# Antibody variants against the toxin RelE

The target is the addiction module toxin RelE from the Terrabacteria group: MPEFQLVPSKRFEDDFRELPKKIQSQVLKALDRIKTDPYHGQKLRGVKIGQYRYRVGDYRIRYDIERLAIYLHVVRHRSEVYRK

The starting binder is an antibody Fv: VH: QVQLVQSGAEVKKPGASVKVSCKASGYDFTSSDMNWVRQAPGQGLEWMGEINASNGKTYYDEKFQGRVTMTRDTSISTAYMELSRLRSDDTAVYYCARSNILDGYSLAYWGQGTTVTVSS VL: DIQMTQSPSFLSASVGDRVTITCRASQSVDIFLAWYQQKPEKAPKRLIYKISSLSSGVPSRFSGSGSGTEFTLTISSLQPEDFATYYCQQYQSKPWTFGQGTKLEIK

Modelled complex:
């Protein structure tokens, strides 16, 4: 099986640092799952950046897949994520 | 390949200060935290604190508050730890170690260590 | 502060033995638990993080388990290069703390 690599953005890192510790734990577990099979995330229509969405409780991880790289863009509370 | 290269060994007298450097290469220096951990002879590991390489924010273990200063220079990808008012029980090997989200924020990469000897 | 207590502090074992080292935290550390190996005059090397995730290049004979406040490092079949000192570390709550270490010696 090809091995995907996570590529977090600076914004993703900043978002992660602001998360409650319990949510950080859940996000790290989700990143393991995303790395194993990034296509299990929900593919969004009509967006150019962050086409995949992965749910972590009330938070959402947005990412894109390019070849074997998974570009992590943001992790935000669902109330803060906009349609784009 | 991630590499952390520290400055050389230091011999100091009590009351002096020491400043240890840690030069990083092989990754985006500003996407991580730099941690400082020391080890006295024959003893275990002791975390001293960290600095966010991006914004320079620090957190120090209370044991070192008032005596430790952690800084960085992003232009040369180098972190610094300065310990003042040295005592003989500050004799130790001082390590820098990187943490970031890819490391699960554990200490995945360590410098080679800098021996600091404090003696009269 | 979260105190980390390892047991045993010293362990004498033979090549081929199964070795288990225990680490207890004074309060829950969630998944934020790592294990390090240190050989004399060398920097520590991370073996395991997030309780059970094996670092790249670490042999599969090493494994980590546990939850909450009690954790174990297991070496399934001890090799000559495994004689070292082992530390657990919590990174749940600052200041981050290490266990006192377990020195593993050849019998």
């Amino acid at each position: 099986m090809p091995e995907f690599q996570l590529v977090p953005s600076k914004r993703f890192e900043d978002d992660f640092r602001e998360l409650p510790k319990k949510i950080q734990s859940q996000v790290l577990k989700a990143l393991d799952r995303i790395k194993t099979d990034p296509y299990h995330g929900q593919k969004l229509r009509g967006v150019k950046i962050g086409q995949y969405r992965y749910r972590v409780g009330d938070y959402r991880i947005r990412y894109d897949i390019e070849r074997l790289a998974i570009y992590l863009h943001v992790v935000r509370h669902r109330s803060e994520v906009y349609r784009k | 390949q991630v590499q952390l290269v520290q400055s050389g060994a230091e011999v100091k007298k009590p009351g002096a200060s020491v400043k240890v450097s840690c030069k990083a290469s092989g990754y985006d220096f500003t996407s991580s935290d730099m941690n400082w951990v020391r080890q006295a002879p024959g003893q275990g590991l002791e975390w001293m604190g960290e600095i966010n390489a991006s914004n320079g924010k620090t957190y120090y273990d209370e044991k070192f508050q008032g005596r430790v200063t952690m800084t960085r220079d992003t232009s040369i990808s180098t972190a610094y730890m300065e310990l003042s008012r040295l005592r003989s029980d500050d004799t130790a090997v001082y390590y820098c170690a990187r943490s970031n989200i890819l490391d699960g924020y554990s200490l995945a990469y360590w410098g080679q260590g800098t021996t600091v000897t404090v003696s009269s | 502060d979260i105190q980390m207590t390892q047991s045993p502090s010293f362990l004498s074992a033979s090549v081929g033995d199964r070795v288990t080292i225990t680490c207890r935290a004074s309060q829950s550390v969630d998944i934020f638990l790592a294990w390090y190996q240190q050989k004399p005059e060398k920097a520590p090397k991370r073996l395991i993080y997030k309780i059970s995730s094996l670092s790249s290049g670490v042999p599969s004979r090493f494994s980590g388990s546990g939850s909450g406040t009690e954790f174990t490092l297991t070496i399934s079949s001890l090799q000559p290069e495994d004689f070292a000192t082992y530390y657990c570390q919590q990174y749940q709550s600052k200041p981050w703390t290490f266990g006192q270490g377990t020195k593993l010696e050849i019998k």

H: and L: mark the binder's heavy and light chains, and residues without a prefix belong to the target. Numbering runs sequentially along each chain, not by an antibody scheme. All structures and outcomes here are computed rather than measured, and real binding may differ.

The site is mostly helical. The heavy chain covers its N-terminal part: in CDR-H3, H:I101 lies against P8, F12, E13, F16 and L31, H:L102 meets the strand residues L6 and P8, and H:Y105 rests on F16 and hydrogen-bonds to E13. H:D33 forms a salt bridge with R17.

The light chain follows the helix from K21 to D32. L:F32 covers K21, Q24, S25 and L28, L:I31 meets S25, L28 and K29, and L:D30 hydrogen-bonds to S25. L:K50 touches L28 and pairs with D32, while L:Y91 and L:Q92 contact K21. This design is our first reference, and a variant replaces the reference only by ranking above it.

## Step 1: H:33 and L:32

Swapping D to Y at position H:33 together with F to Y at position L:32 appears to impair predicted binding severely. The variant cannot be placed reliably on the target, so its contacts are unknown. Tyrosine cannot reproduce the salt bridge to R17, and an added hydroxyl may fit poorly against the helix, but we cannot separate the two effects. Neither swap is kept.

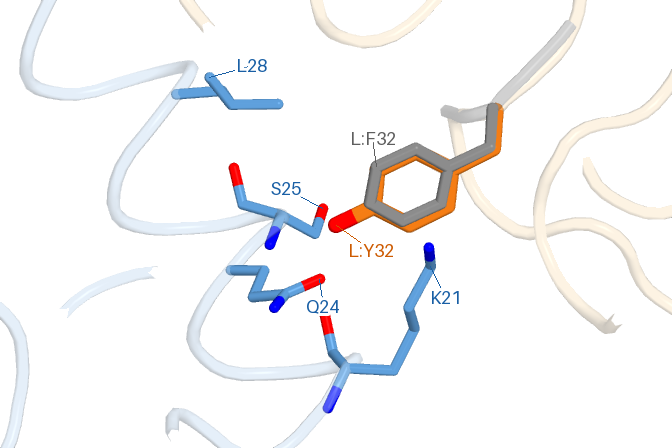
F to Y at position L:32 near K21, Q24, S25 and L28, with the variant overlaid on the earlier pose, the old side chain gray, the new one orange and target residues blue. Dashes in these pictures mark polar contacts in a single prediction; the text counts only contacts that most of the models share.

## Step 2: L:31

I to L at position L:31 renders the binder more potent in the prediction, and this variant becomes the reference. Both isomers sit in CDR-L1 against S25, L28 and K29. Their branching differs, but the unchanged contacts do not explain the gain.

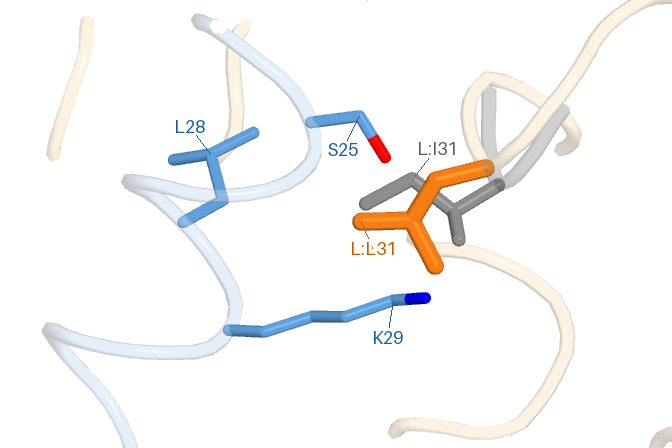
I to L at position L:31, beside S25, L28 and K29.

## Step 3: L:32

Taken on its own, V in place of F at position L:32 is predicted to disfavor binding strongly. The binder adopts a different pose, with valine against Q5 instead of the patch formed by K21, Q24, S25 and L28. A small branched side chain probably cannot replace the broad ring that lay along the helix. The reference stands.

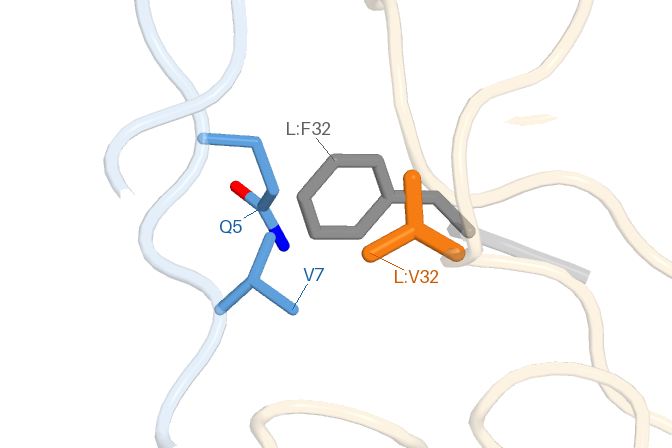
F to V at position L:32, with Q5 and V7 drawn and the old binder overlaid on the new pose.

## Step 4: H:31

With S to R at position H:31 introduced, the computed affinity rises. The CDR-H1 serine only grazes E13, whereas arginine forms a salt bridge with it, lies along K10 and E13, and hydrogen-bonds to the P8 backbone. In this background, its reach and charge seem to outweigh a lost hydrogen bond from H:T30 to K10. The swap joins the reference.

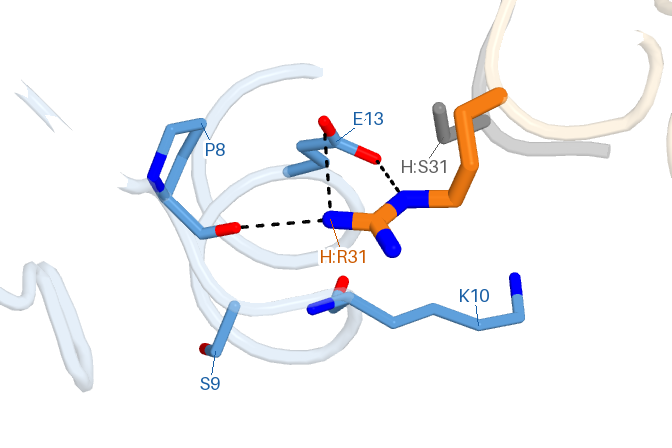
S to R at position H:31, with P8, S9, K10 and E13.

## Step 5: L:31

Once L to I at position L:31 is in the sequence, affinity is expected to be essentially unchanged. The restored isoleucine still meets S25 and L28, though it lacks leucine's contact with K29. Leucine's earlier advantage does not show now that H:R31 is present. With nothing gained, the reference keeps L:L31.

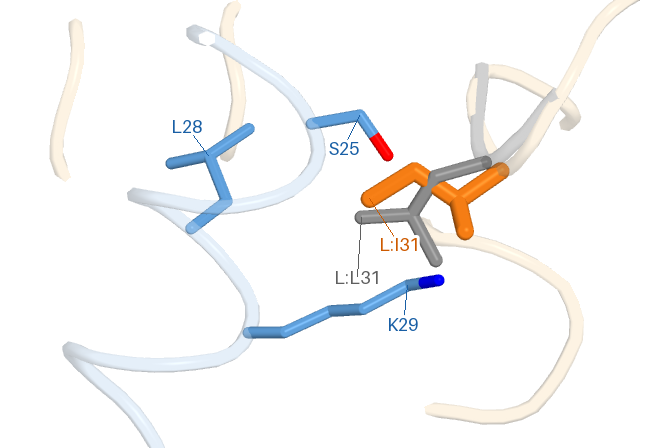
L to I at position L:31, alongside S25, L28 and K29.

## Step 6: L:31 and L:91

L to I at position L:31 and Y to S at position L:91, when placed in the reference, shift modelled binding favorably. Both are carried forward. L:I31 keeps the contacts with S25, L28 and K29, and L:S91 in CDR-L3 keeps the backbone hydrogen bond to K21.

The differences lie in the heavy chain. H:Y105 now rests against Q24 and hydrogen-bonds to it, H:I101 trades F12 for R17, and H:R31 loses its packing against E13. Since the L:31 swap alone is neutral in step 5, serine is the likely source of the gain, perhaps by giving CDR-H3 room to settle.

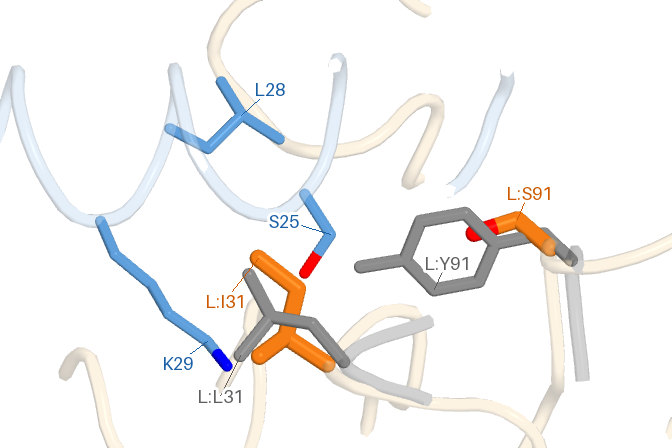
L to I at position L:31 and Y to S at position L:91, with S25, L28 and K29.

## Step 7: H:31

R to S at position H:31 appears to have little effect on predicted binding. Arginine's contacts with P8, K10 and E13 shrink to a glancing touch on E13, CDR-L1 lets go of K29, and H:Y105 lies less closely on Q24. However, H:D28 now forms a salt bridge with K10, H:T30 hydrogen-bonds to it, and H:I101 regains F12. These gains may compensate, making arginine dispensable in this background. The reference retains H:R31.

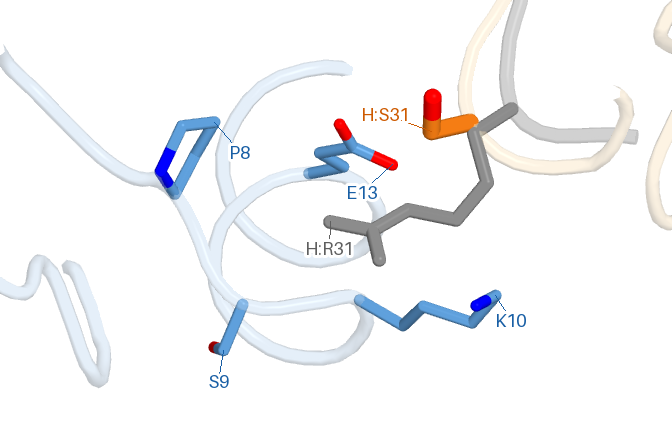
R to S at position H:31, near P8, S9, K10 and E13.

## Step 8: L:32

F to R at position L:32 renders the binder far less potent in the model and is dropped. Arginine hydrogen-bonds to Q24 but gives up the ring's contacts with K21, S25 and L28. H:Y105 also loses Q24, and L:S91 loses its backbone bond to K21. A flexible cation probably suits this spot poorly, between a lysine and a leucine, and may compete with H:Y105 for Q24.

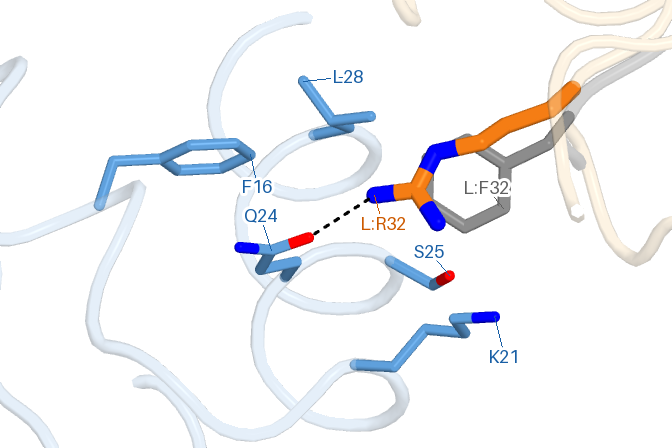
F to R at position L:32, among F16, K21, Q24, S25 and L28.

## Step 9: H:54

By itself, S to Y at position H:54 appears binding-neutral in the prediction. The CDR-H2 serine hardly reaches K10, while tyrosine lies against it. Covering a flexible lysine, probably at the rim of the site, seems to earn little, and the reference is unchanged.

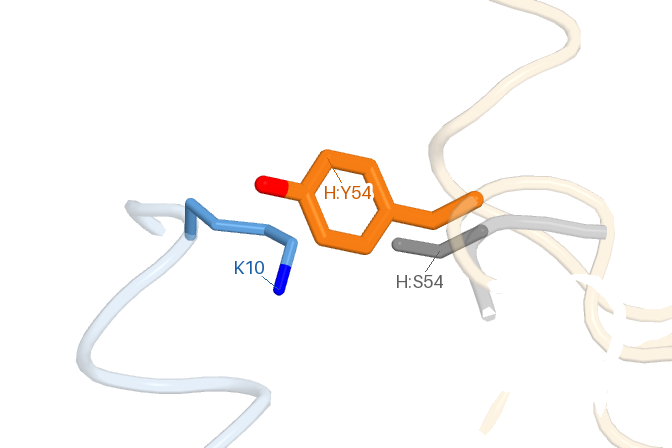
S to Y at position H:54, next to K10.

## Step 10: L:30

With D to E at position L:30 introduced, predicted affinity holds steady. Aspartate hydrogen-bonds to S25 and pairs with K29, whereas the longer glutamate leans on S25 and pairs with K22. Elsewhere, L:Q92 gains packing against K21 and H:Y105 loses it against Q24. One lysine seems as good a partner as the other, and L:D30 stays.

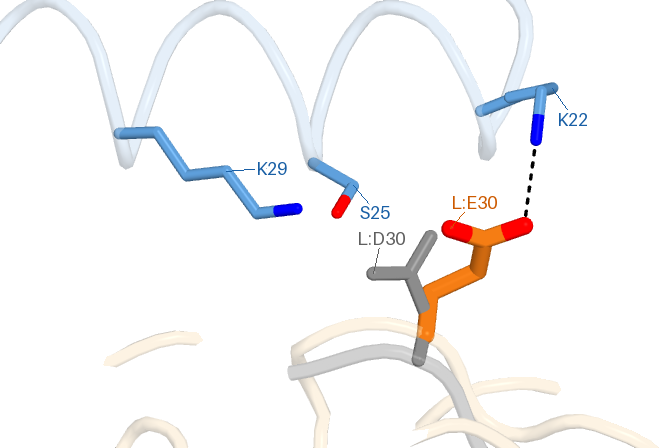
D to E at position L:30, with K22, S25 and K29.

## Step 11: H:105 and L:32

Once Y to F at position H:105 and F to L at position L:32 are in the sequence, affinity is expected to be lower. Lacking the hydroxyl, H:F105 cannot hydrogen-bond to Q24 and rests on F16 instead. L:L32 only skims K21, S25 and L28, and L:I31 loses S25. Either swap could account for the decline, and neither is kept.

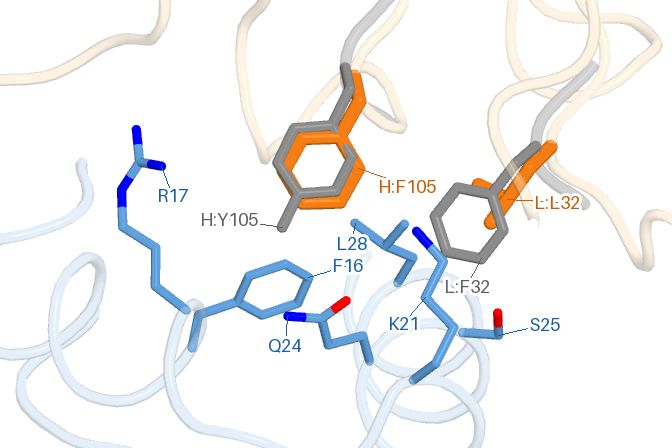
Y to F at position H:105 and F to L at position L:32, with F16, R17, K21, Q24, S25 and L28.

## Step 12: L:32

F to D at position L:32, when placed in the reference, shifts computed binding unfavorably. Aspartate forms a salt bridge with K21 but no longer covers S25 and L28. H:Y105 loses Q24, and L:Q92 exchanges its backbone bond to K21 for simple packing. Even a complementary charge apparently cannot repay the loss of the ring, so L:F32 remains.

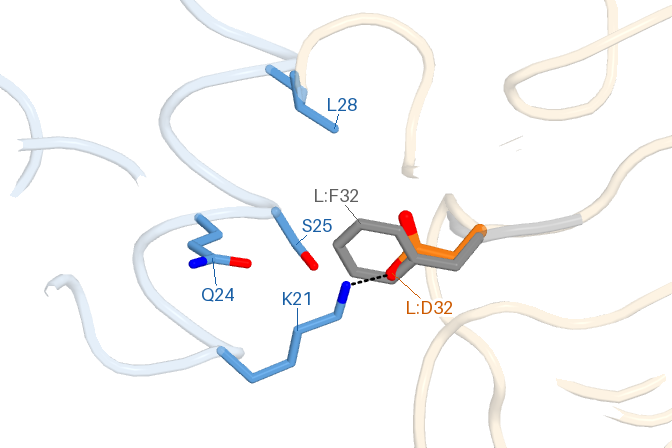
F to D at position L:32, facing K21, Q24, S25 and L28.

## Step 13: H:101

I to V at position H:101 appears to have no real effect on modelled binding. Valine is one carbon smaller yet touches the same E13, F16 and R17, and the neighboring H:L102 picks up F12. Either branched aliphatic side chain seems adequate here. The reference keeps isoleucine.

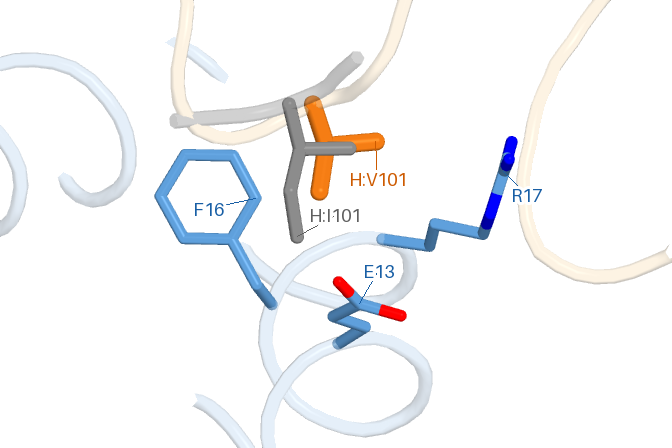
I to V at position H:101, with E13, F16 and R17.

## Step 14: H:52

N to Q at position H:52 is predicted to render the binder neither more nor less potent. Both CDR-H2 amides merely brush R17, so the added length finds no new partner. H:Y105 loses its packing against Q24 while keeping the hydrogen bond. The swap is not adopted.

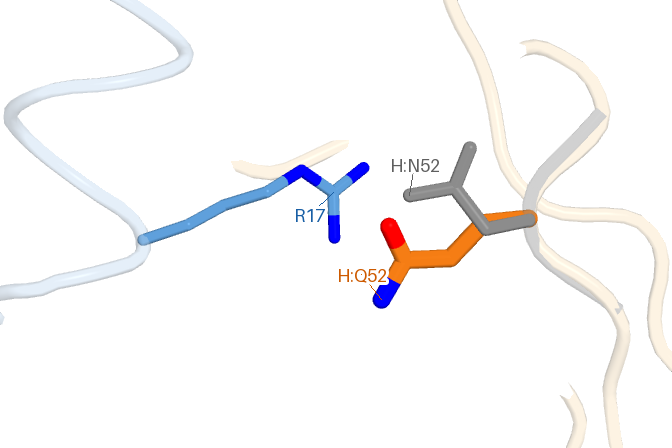
N to Q at position H:52, near R17.

## Step 15: H:31 and L:50

Taken together, R to Q at position H:31 and K to Y at position L:50 are predicted to disfavor binding, and the reference stands. Glutamine keeps the P8 backbone bond and touches K10 and E13, and the CDR-L2 tyrosine still meets L28, but the salt bridges to E13 and D32 are gone. H:Y105 also loses Q24 and L:D30 loses K29. New contacts from H:T30 to K10 and H:I101 to F12 apparently fall short of compensating. We cannot assign the cost to either swap.

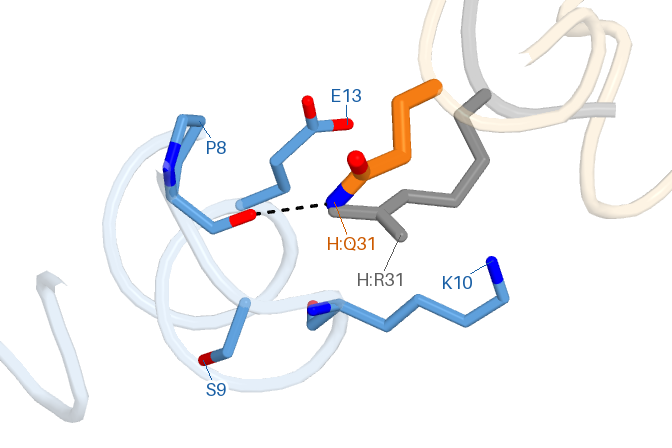
R to Q at position H:31, beside P8, S9, K10 and E13.

## Step 16: L:50

With K to I at position L:50 introduced, computed affinity stays about level. Isoleucine cannot pair with D32 and scarcely reaches L28, and the bridge from L:D30 to K29 also disappears. These ion pairs may be worth little because water competes for them. The reference keeps L:K50.

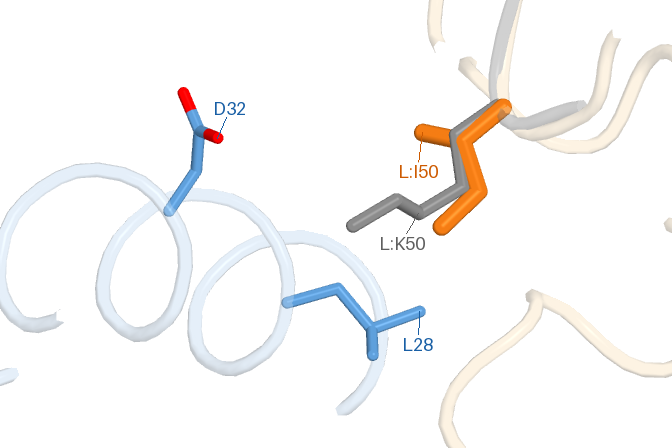
K to I at position L:50, with L28 and D32.

## Step 17: L:92

Once Q to E at position L:92 is in the sequence, affinity is expected to be much the same. Both residues make a backbone hydrogen bond with K21, which plausibly depends little on the side chain, and the new charge finds no salt bridge. L:Q92 stays.

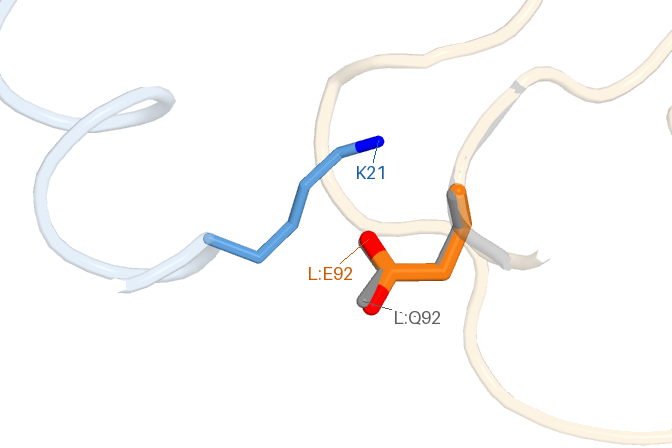
Q to E at position L:92, next to K21.

## Step 18: H:31 and H:54

R to H at position H:31 and S to D at position H:54, when placed in the reference, leave predicted binding about where it was. Histidine lies against S9, K10 and E13 and hydrogen-bonds to E13, without arginine's salt bridge or P8 bond. H:D54 reaches K10 and forms its own salt bridge. H:I101 regains F12, while packing from H:Y105 to Q24 and L:I31 to K29 is lost. The changes may offset each other or each matter little, and neither swap is kept.

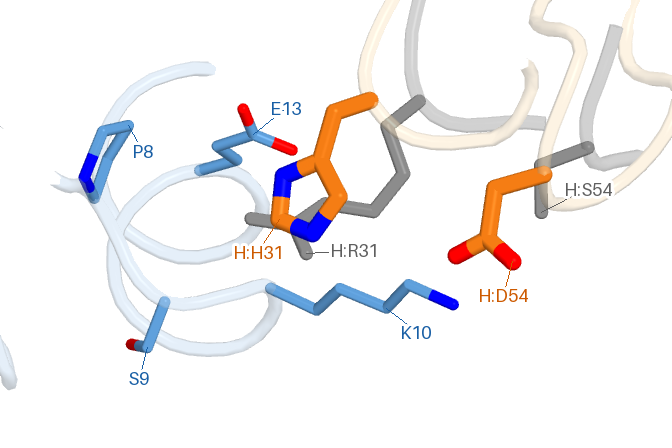
R to H at position H:31 and S to D at position H:54, with P8, S9, K10 and E13.

## The best design

The best design is the reference from step 6: VH: QVQLVQSGAEVKKPGASVKVSCKASGYDFTRSDMNWVRQAPGQGLEWMGEINASNGKTYYDEKFQGRVTMTRDTSISTAYMELSRLRSDDTAVYYCARSNILDGYSLAYWGQGTTVTVSS VL: DIQMTQSPSFLSASVGDRVTITCRASQSVDIFLAWYQQKPEKAPKRLIYKISSLSSGVPSRFSGSGSGTEFTLTISSLQPEDFATYYCQQSQSKPWTFGQGTKLEIK

It differs from the start by S to R at position H:31 and Y to S at position L:91. It ranks far above the start in predicted binding, and its interface is modelled with confidence.

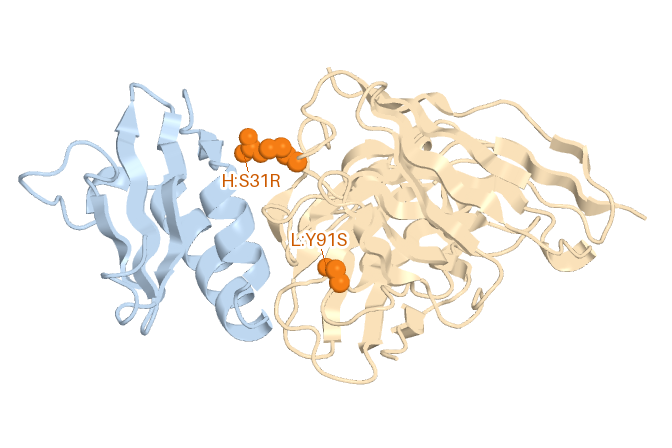
The whole final complex, with the target pale blue, the binder pale orange and the side chains that differ from the start as orange spheres.

## What this target wants from a binder

Most clearly, the predictions favor phenylalanine at L:32, lying across K21, S25 and L28. Avoid small or charged side chains there: valine and arginine cost a great deal, and aspartate also loses ground. Tyrosine and leucine appear only in unfavorable double swaps, so their own effects are uncertain.

The predictions also favor serine over tyrosine at L:91, accompanied by a hydrogen bond from H:Y105 to Q24. Every later variant that loses this bond ranks lower, though no swap tests it alone. Nearby, isoleucine or valine serves at H:101 against E13, F16 and R17, and isoleucine or leucine serves at L:31 against S25 and L28. Keeping H:D33 opposite R17 and H:L102 against P8 is prudent, although the first changes only in a pair and the second never does.

Arginine at H:31 suits the surface around P8, K10 and E13, but its predicted benefit depends on the background. Single swaps at L:30, L:50, L:92, H:52 and H:54 make little difference, though glutamine at H:31 combined with tyrosine at L:50 is disfavored. Overall, the predictions favor preserving the aromatic contact and hydrogen bonding along the helix from K21 to L28 over collecting more salt bridges.